The surface this binder covers on its target, a bacterial esterase/deacetylase, spans neighbouring helices and the loops around them, mixing nonpolar side chains with charged ones.

Target sequence: MTWPAEAPLMSPPQRLRAGLLRGCLRLLFRGLVRPPMPVALQRGVLRGLSLATLGAGGVVRERRSLAGVPCEWLWPRGVEARRRVLYLHGGAYLIGSPATHRAITTHLARRCAAEVCAVDYRRAPEHPFPAARDDALAVYLALLEAGHSPRRLLLAGDSAGGHLALSLALELKACGLPLPAGLLLFSPWTDLGCQRLHTPAAGDPLLSRAWLESAVRLLLPADAEPGSAALSPLHADLAGLPPLLVQVGEDELLRDDSLRLAQRAGEQGVAVRLQRYAGCWHVFQAHAGVLASADRALDEAAAFVVECSAEGDRCRTS

Starting minibinder: PKKFYDMMRRSRKLLKKVKRFLNNRRRRRRRRRRRDDDDDDDDDEDDERRFRKLLDFIKEYRRRF

Structure prediction before any mutation:
Amino acid sequence: MTWPAEAPLMSPPQRLRAGLLRGCLRLLFRGLVRPPMPVALQRGVLRGLSLATLGAGGVVRERRSLAGVPCEWLWPRGVEARRRVLYLHGGAYLIGSPATHRAITTHLARRCAAEVCAVDYRRAPEHPFPAARDDALAVYLALLEAGHSPRRLLLAGDSAGGHLALSLALELKACGLPLPAGLLLFSPWTDLGCQRLHTPAAGDPLLSRAWLESAVRLLLPADAEPGSAALSPLHADLAGLPPLLVQVGEDELLRDDSLRLAQRAGEQGVAVRLQRYAGCWHVFQAHAGVLASADRALDEAAAFVVECSAEGDRCRTS
Amino acid sequence: PKKFYDMMRRSRKLLKKVKRFLNNRRRRRRRRRRRDDDDDDDDDEDDERRFRKLLDFIKEYRRRF
Repeated sequence: MTWPAEAPLMSPPQRLRAGLLRGCLRLLFRGLVRPPMPVALQRGVLRGLSLATLGAGGVVRERRSLAGVPCEWLWPRGVEARRRVLYLHGGAYLIGSPATHRAITTHLARRCAAEVCAVDYRRAPEHPFPAARDDALAVYLALLEAGHSPRRLLLAGDSAGGHLALSLALELKACGLPLPAGLLLFSPWTDLGCQRLHTPAAGDPLLSRAWLESAVRLLLPADAEPGSAALSPLHADLAGLPPLLVQVGEDELLRDDSLRLAQRAGEQGVAVRLQRYAGCWHVFQAHAGVLASADRALDEAAAFVVECSAEGDRCRTS
Repeated sequence: PKKFYDMMRRSRKLLKKVKRFLNNRRRRRRRRRRRDDDDDDDDDEDDERRFRKLLDFIKEYRRRF
């Protein structure tokens, strides 16, 4: 089943708010988070901008390593978490951290009644491919060994973190290891070759092709093929992946990464739900509490997480 | 293609070691359940020790690569 092309339209007050926010992001993010700005400064810009985002209240946070990988753990205060979300933040594998994505992770913890493990994975250029994948794998395996059921475990990620979540799931599948109950993907980057970037009429206030291509050059050695099946989940064998929820804004360069992923996954028998949000841009869920569309998207994400973790064992293998 | 190939080869070796460990642990746990064995606490300690060794290997691998 395919989702409608667009979610319900924004109200006029919401369109004005979105327009103002889009303008600010275009100036402060897209203007600065790009070559030739040094990656360390790009990290500072994202950290500063993240301070303006709104997290959910009533969520406890604790920094605690797992399998030697630094993690930020989040759970709703006074609520028994019955499921877990392993969260992999975006930032083109160059920037971002658990701290920069707290608007999303606190809302996931609260709305899903879940313990969220946000992985502070190693990033390029200091630690190129496959460092981030190895860190995510180490954390995932440690959760399984600690007795956490994969039937109540979700992988989630935005942008490059969506790429990482998909890549991890594909490696688990290829190795015959237990798969999670589902994947929650916000604006996932599924083709590192950047072959068919969408050009929205309103522009993408965050991403540029130049930035994505510079990130690929810092992540991979020069002799790698970024668009290969080994490095781009869009082109991999997707059959047997657990259910996917893919959310994407209509006004982003990576829109077609999501559309193509959903089409290929569906053709290969994967349960996939694609949700397209008009008037929204890359990882708009970070604007929870400001944009009604972000709150609606996070409610849909929470429903998906609860549904997947309630279904029991559908991924048993011999 | 030498640098990328070497990276992929090392990555695959890590994954094979992980897969072998989990398969062996699953076999040991199935045998214990069938035996109704009073030594279950000792077997659990051995499995924990082996898992800690696997995690130590992964930590050292991460440090080097």

Every structure and outcome here is a computed prediction, untested by experiment. The binder has 65 residues, and all substitutions are made in it; every residue named with a higher number belongs to the target, and the rest to the binder.

The starting design has no reliable placement on the target. What happens on changing lysine 3 to histidine, phenylalanine 51 to histidine and arginine 62 to glutamate?

Result: Predicted binding is reduced, and the starting design stays. The binder still lacks a dependable position, so no contacts explain the difference.

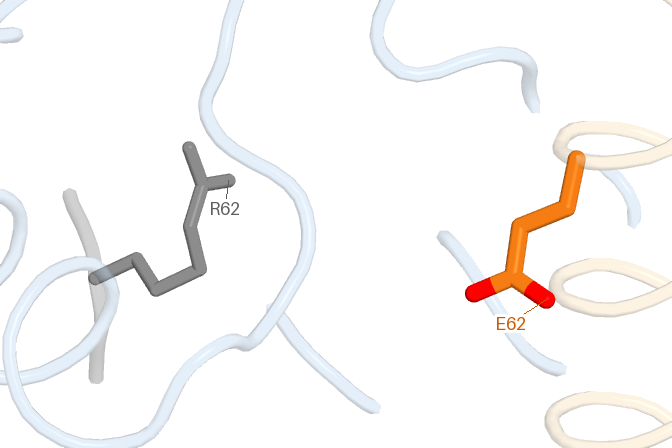
Arginine 62 to glutamate, with the old binder overlaid on the new pose and no target residue near enough to draw; close-ups show old side chains gray, new ones orange and target residues blue. Each close-up shows one of several predicted models, with close polar atoms joined by dashes; the discussion ignores those that don't recur across predictions.

From the same unplaced start, what about tyrosine 5 to lysine, leucine 15 to arginine and glutamate 48 to arginine?

Result: The modelled interface improves greatly, and all three substitutions are carried forward. In the binder's first helix, Arg15 forms a salt bridge with Glu171 and rests against Ala174 and Cys175. Lys5 only grazes Asp223, as Arg48 in the second helix does Glu145. Positive charge probably suits these acidic neighbours, though no single substitution can take the credit.

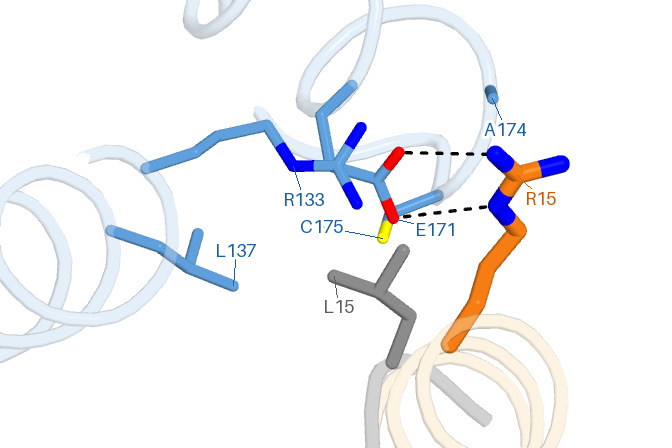
Leucine 15 to arginine, with target Glu171, Ala174 and Cys175.

In the best design so far, Lys2 in the opening loop has no lasting contact, while first-helix Leu22 lies against Gly176 and Leu177, and Arg26 brushes Gly176. How do lysine 2 to glutamine, leucine 22 to glutamine and arginine 26 to glutamate fare?

Result: This step is predicted to be very harmful and is dropped. Gln22 keeps the packing and hydrogen-bonds to the Gly176 backbone, Gln2 skims Asp223, and Glu26 has no steady partner. Arg62 loses its hydrogen bond to Ala67. That loss, or the cost of partly burying a polar glutamine, may be responsible.

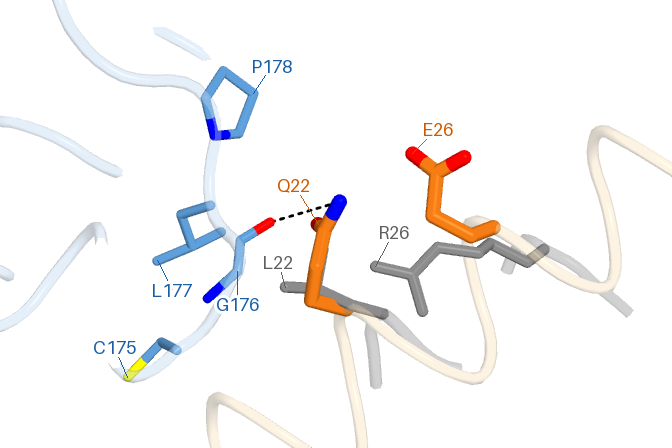
Leucine 22 to glutamine and arginine 26 to glutamate, with target Gly176 and Leu177.

Lys19 rests on Cys175, Leu22 on Gly176 and Leu177, and second-helix Tyr61 just reaches Asp134. What follows from lysine 19 to aspartate, leucine 22 to valine and tyrosine 61 to arginine?

Result: Predicted binding is sharply reduced, and nothing is kept. The binder can no longer be placed reliably, perhaps because shorter side chains at 19 and 22 cover their patch poorly.

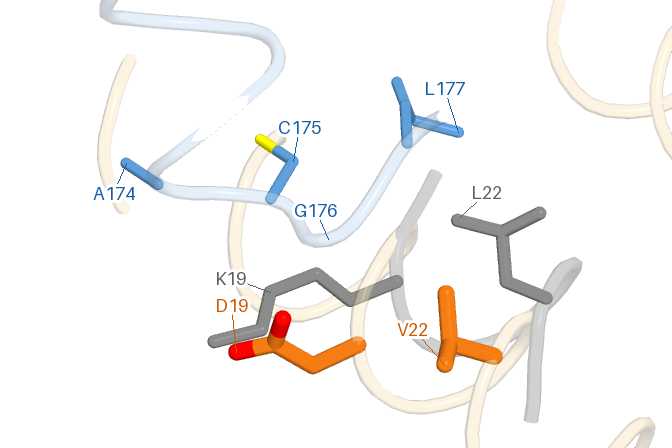
Leucine 22 to valine and lysine 19 to aspartate, with target Cys175, Gly176 and Leu177.

On the second helix, Phe51 sits against Leu141, Leu144 and Glu145, while Leu54 has no steady partner. What do phenylalanine 51 to tyrosine and leucine 54 to isoleucine do?

Result: The modelled interface deteriorates, so both are discarded. Tyr51 trades Leu141 for Leu177 and Pro178, and Ile54 meets Leu141. Leu55 shifts from Leu141 and Glu145 to Ala67 and Ala138, and Arg62 loses its backbone hydrogen bond with Arg122. The added hydroxyl or altered branching may seat the helix less well.

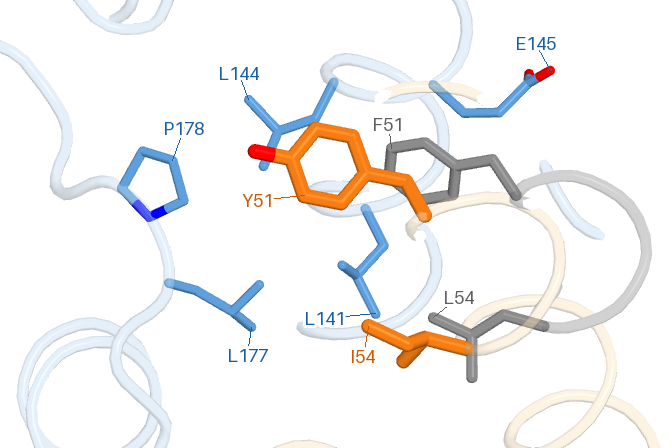
Phenylalanine 51 to tyrosine and leucine 54 to isoleucine, with target Leu141, Leu144 and Glu145.

Ser11 hydrogen-bonds to Arg133, Arg15 pairs with Glu171, and Lys2 remains unengaged. What comes of lysine 2 to arginine, serine 11 to arginine and arginine 15 to lysine?

Result: Predicted binding is greatly reduced, and the step is abandoned. Arg11 forms salt bridges with Asp134 and Glu171 but sits near the positive Arg133. Lys15 touches Glu171 without a salt bridge, Val18 loses Cys175, and Arg2 grazes Pro221. Repulsion and the lost interactions plausibly outweigh the new pairings.

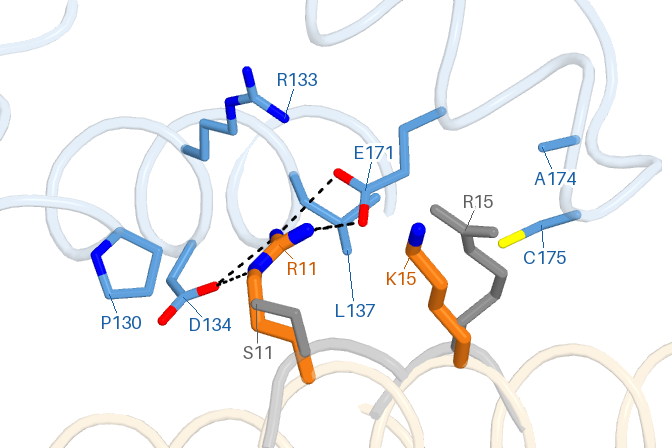
Serine 11 to arginine and arginine 15 to lysine, with target Arg133, Asp134 and Glu171.

At the start of the first helix, Phe4 nestles among Pro221, Asp223, Ala224 and Leu231, with a backbone hydrogen bond to Asp223. Lys3 and Lys5 brush the same loop. What if we change lysine 3 to valine, phenylalanine 4 to methionine and lysine 5 to arginine?

Result: The combination is predicted to be very harmful and is not kept. No dependable placement remains, possibly because flexible methionine cannot replace the ring's broad, rigid surface.

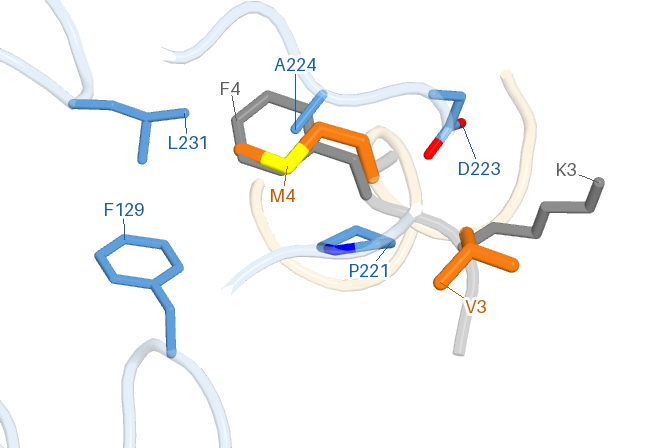
Phenylalanine 4 to methionine and lysine 3 to valine, with target Pro221, Asp223 and Leu231.

With Phe4 back against that loop and Leu54 still unengaged, how do phenylalanine 4 to tyrosine and leucine 54 to isoleucine compare?

Result: The modelled interface deteriorates severely, and neither is retained. Tyr4 keeps the old ring's contacts, but Met7 loses Pro221. Ile54 again meets Leu141, while Phe51 leaves it for Leu177 and Pro178. This rearrangement may be costly, although its effect cannot be separated from that of the new hydroxyl.

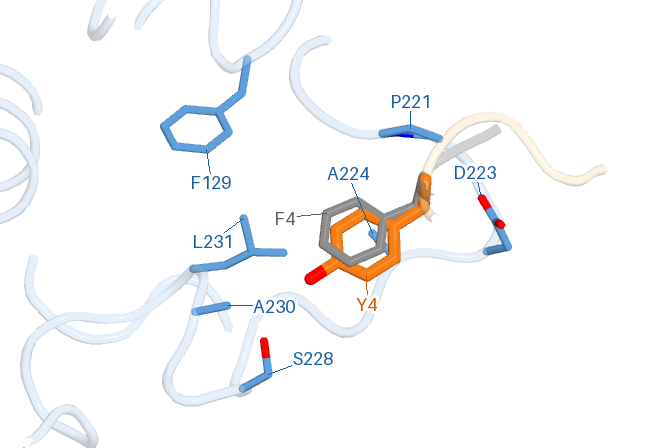
Phenylalanine 4 to tyrosine, with target Pro221, Asp223, Ala224 and Leu231.

Lys3 lightly touches Pro221 and Asp223, and first-helix Val18 leans on Cys175 and Leu177. What is the effect of lysine 3 to serine and valine 18 to isoleucine?

Result: Predicted binding is improved, and both substitutions join the best design so far. Each new residue keeps its predecessor's partners, while Met8 gains Ala230 and Phe4 loses Pro221. Isoleucine's extra carbon may fill the nonpolar patch better, though serine could also contribute.

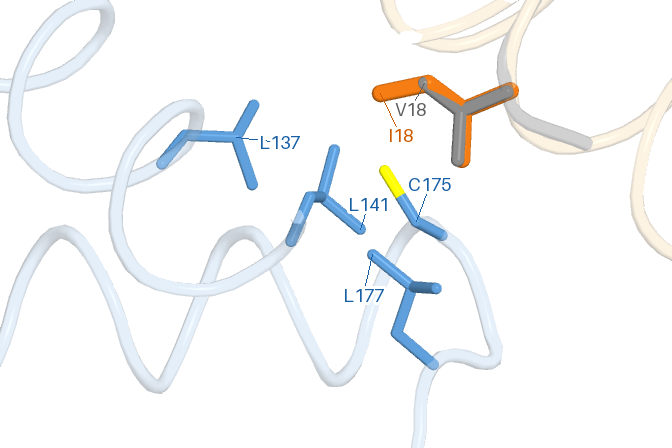
Valine 18 to isoleucine, with target Cys175 and Leu177.

Phe4 now contacts Asp223, Ala224 and Leu231, and Phe51 still contacts Leu141, Leu144 and Glu145. What happens with phenylalanine 4 to tyrosine and phenylalanine 51 to tyrosine?

Result: The pair is predicted to be harmful and is set aside. Tyr4 preserves the contacts, but Tyr51 loses Leu141. Arg48 gains a hydrogen bond to the Glu145 backbone, while Met7 loses Phe129 and Arg62 its backbone bond with Arg122. Hydroxyls may fit these largely nonpolar sites poorly.

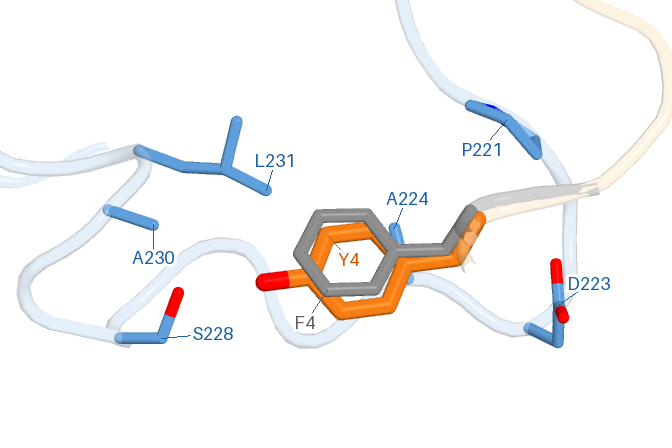
Phenylalanine 4 to tyrosine, with target Asp223, Ala224 and Leu231.

Phe51 is back on Leu141, Leu144 and Glu145, and Tyr61 scarcely reaches Asp134. What about phenylalanine 51 to tyrosine with tyrosine 61 to histidine?

Result: Predicted binding is reduced, so neither stays. His61 hydrogen-bonds to Asp134, but Tyr51 again loses Leu141, and Arg62 loses its hydrogen bonds with Ala67 and Arg122. The new bond apparently does not repay those losses.

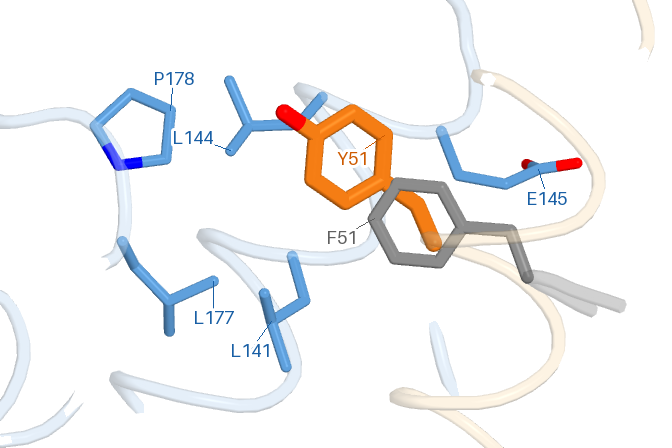
Phenylalanine 51 to tyrosine, with target Leu141, Leu144 and Glu145.

Near the second helix's end, Arg62 forms a salt bridge with Asp135, lies against Asp134, and hydrogen-bonds with Ala67 and the like-charged Arg122. Ile58 skims Ala138 and Leu141, and Lys2 skims Pro221. How do lysine 2 to tyrosine, isoleucine 58 to methionine and arginine 62 to serine fare?

Result: The modelled interface deteriorates greatly, and the step is dropped. Tyr2 and Met58 add packing, and Ser62 hydrogen-bonds to Arg122 and Asp134. However, the Asp135 salt bridge and Ala67 bond disappear, Phe51 loses Leu144, and Leu55 loses Leu141. These interactions may matter more than those gained.

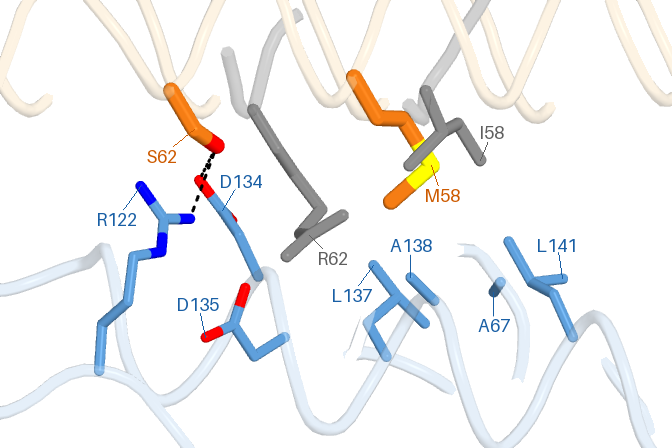
Arginine 62 to serine and isoleucine 58 to methionine, with target Arg122, Asp134, Asp135 and Leu141.

First-helix Met7 lies on Phe129 and Pro130, with Phe4 against the Asp223 loop and Phe51 against the Leu141 helix. What follows from phenylalanine 4 to tyrosine, methionine 7 to isoleucine and phenylalanine 51 to tyrosine?

Result: Predicted binding is much reduced, and none is kept. Tyr4 and Ile7 both reach Pro221, but Tyr51 loses Leu141, Met8 loses Ala230, and Arg62 loses its backbone bond with Arg122. The drop exceeds that with the tyrosines alone, suggesting that branched isoleucine fits less well than methionine in this setting.

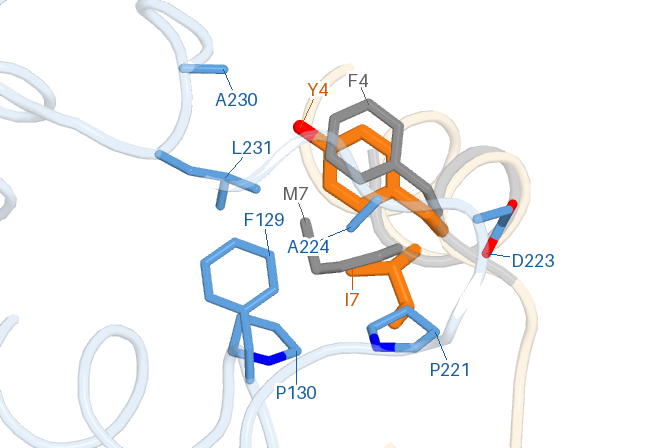
Phenylalanine 4 to tyrosine and methionine 7 to isoleucine, with target Phe129, Pro130 and Pro221.

Both phenylalanines keep their places on that loop and helix, and Ile58 only brushes Ala138 and Leu141. What do phenylalanine 4 to tyrosine, phenylalanine 51 to tyrosine and isoleucine 58 to valine do?

Result: This step is predicted to be harmful and is discarded. Val58 settles against Ala138 and Leu141, and Tyr4 holds the old contacts, but Tyr51 and Leu55 both lose Leu141. The new packing seems not to offset the tyrosines.

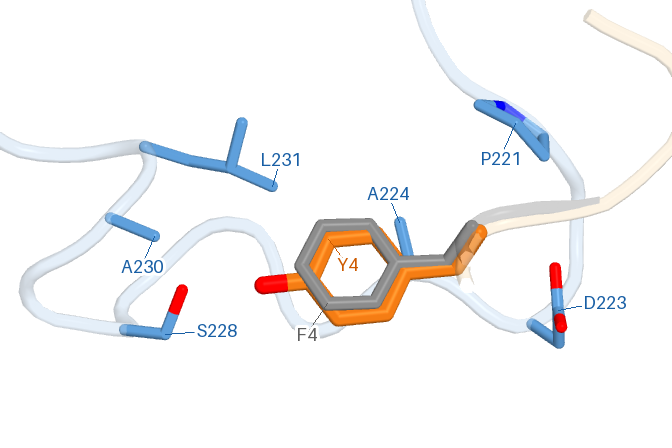
Phenylalanine 4 to tyrosine, with target Asp223, Ala224 and Leu231.

The best design overall carries Ser3, Lys5, Arg15, Ile18 and Arg48. Its interface is confidently modelled, and its predicted binding is greatly improved over the start.

Final sequence: PKSFKDMMRRSRKLRKKIKRFLNNRRRRRRRRRRRDDDDDDDDDEDDRRRFRKLLDFIKEYRRRF

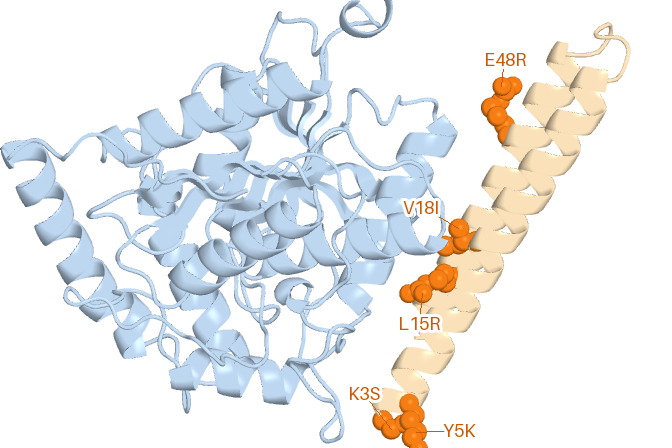
The final complex, with the target pale blue, the binder pale orange and side chains that differ from the start as orange spheres.

For this target, the predictions favor two helices that combine nonpolar packing with arginines facing acidic residues: Arg15 at Glu171, Arg52 at Glu145 and Arg62 at Asp135. On the binder's first helix, they favor phenylalanine at 4 against Ala224 and Leu231, flexible methionines at 7 and 8, a small hydrogen-bonding residue at 11 beside Arg133, and sizeable aliphatic side chains at 18 and 22 over Cys175 to Leu177. On the second, they favor nonpolar Phe51 and Leu55 against Leu141.

Because the substitutions came in groups, the warnings are inferences. The predictions argue against tyrosine at 4 or 51, isoleucine at 7 or 54, positive charge at 11, a shorter or polar residue at 22, and giving up Arg15 or Arg62. They favor preserving the established packing and salt bridges over adding contacts that displace them.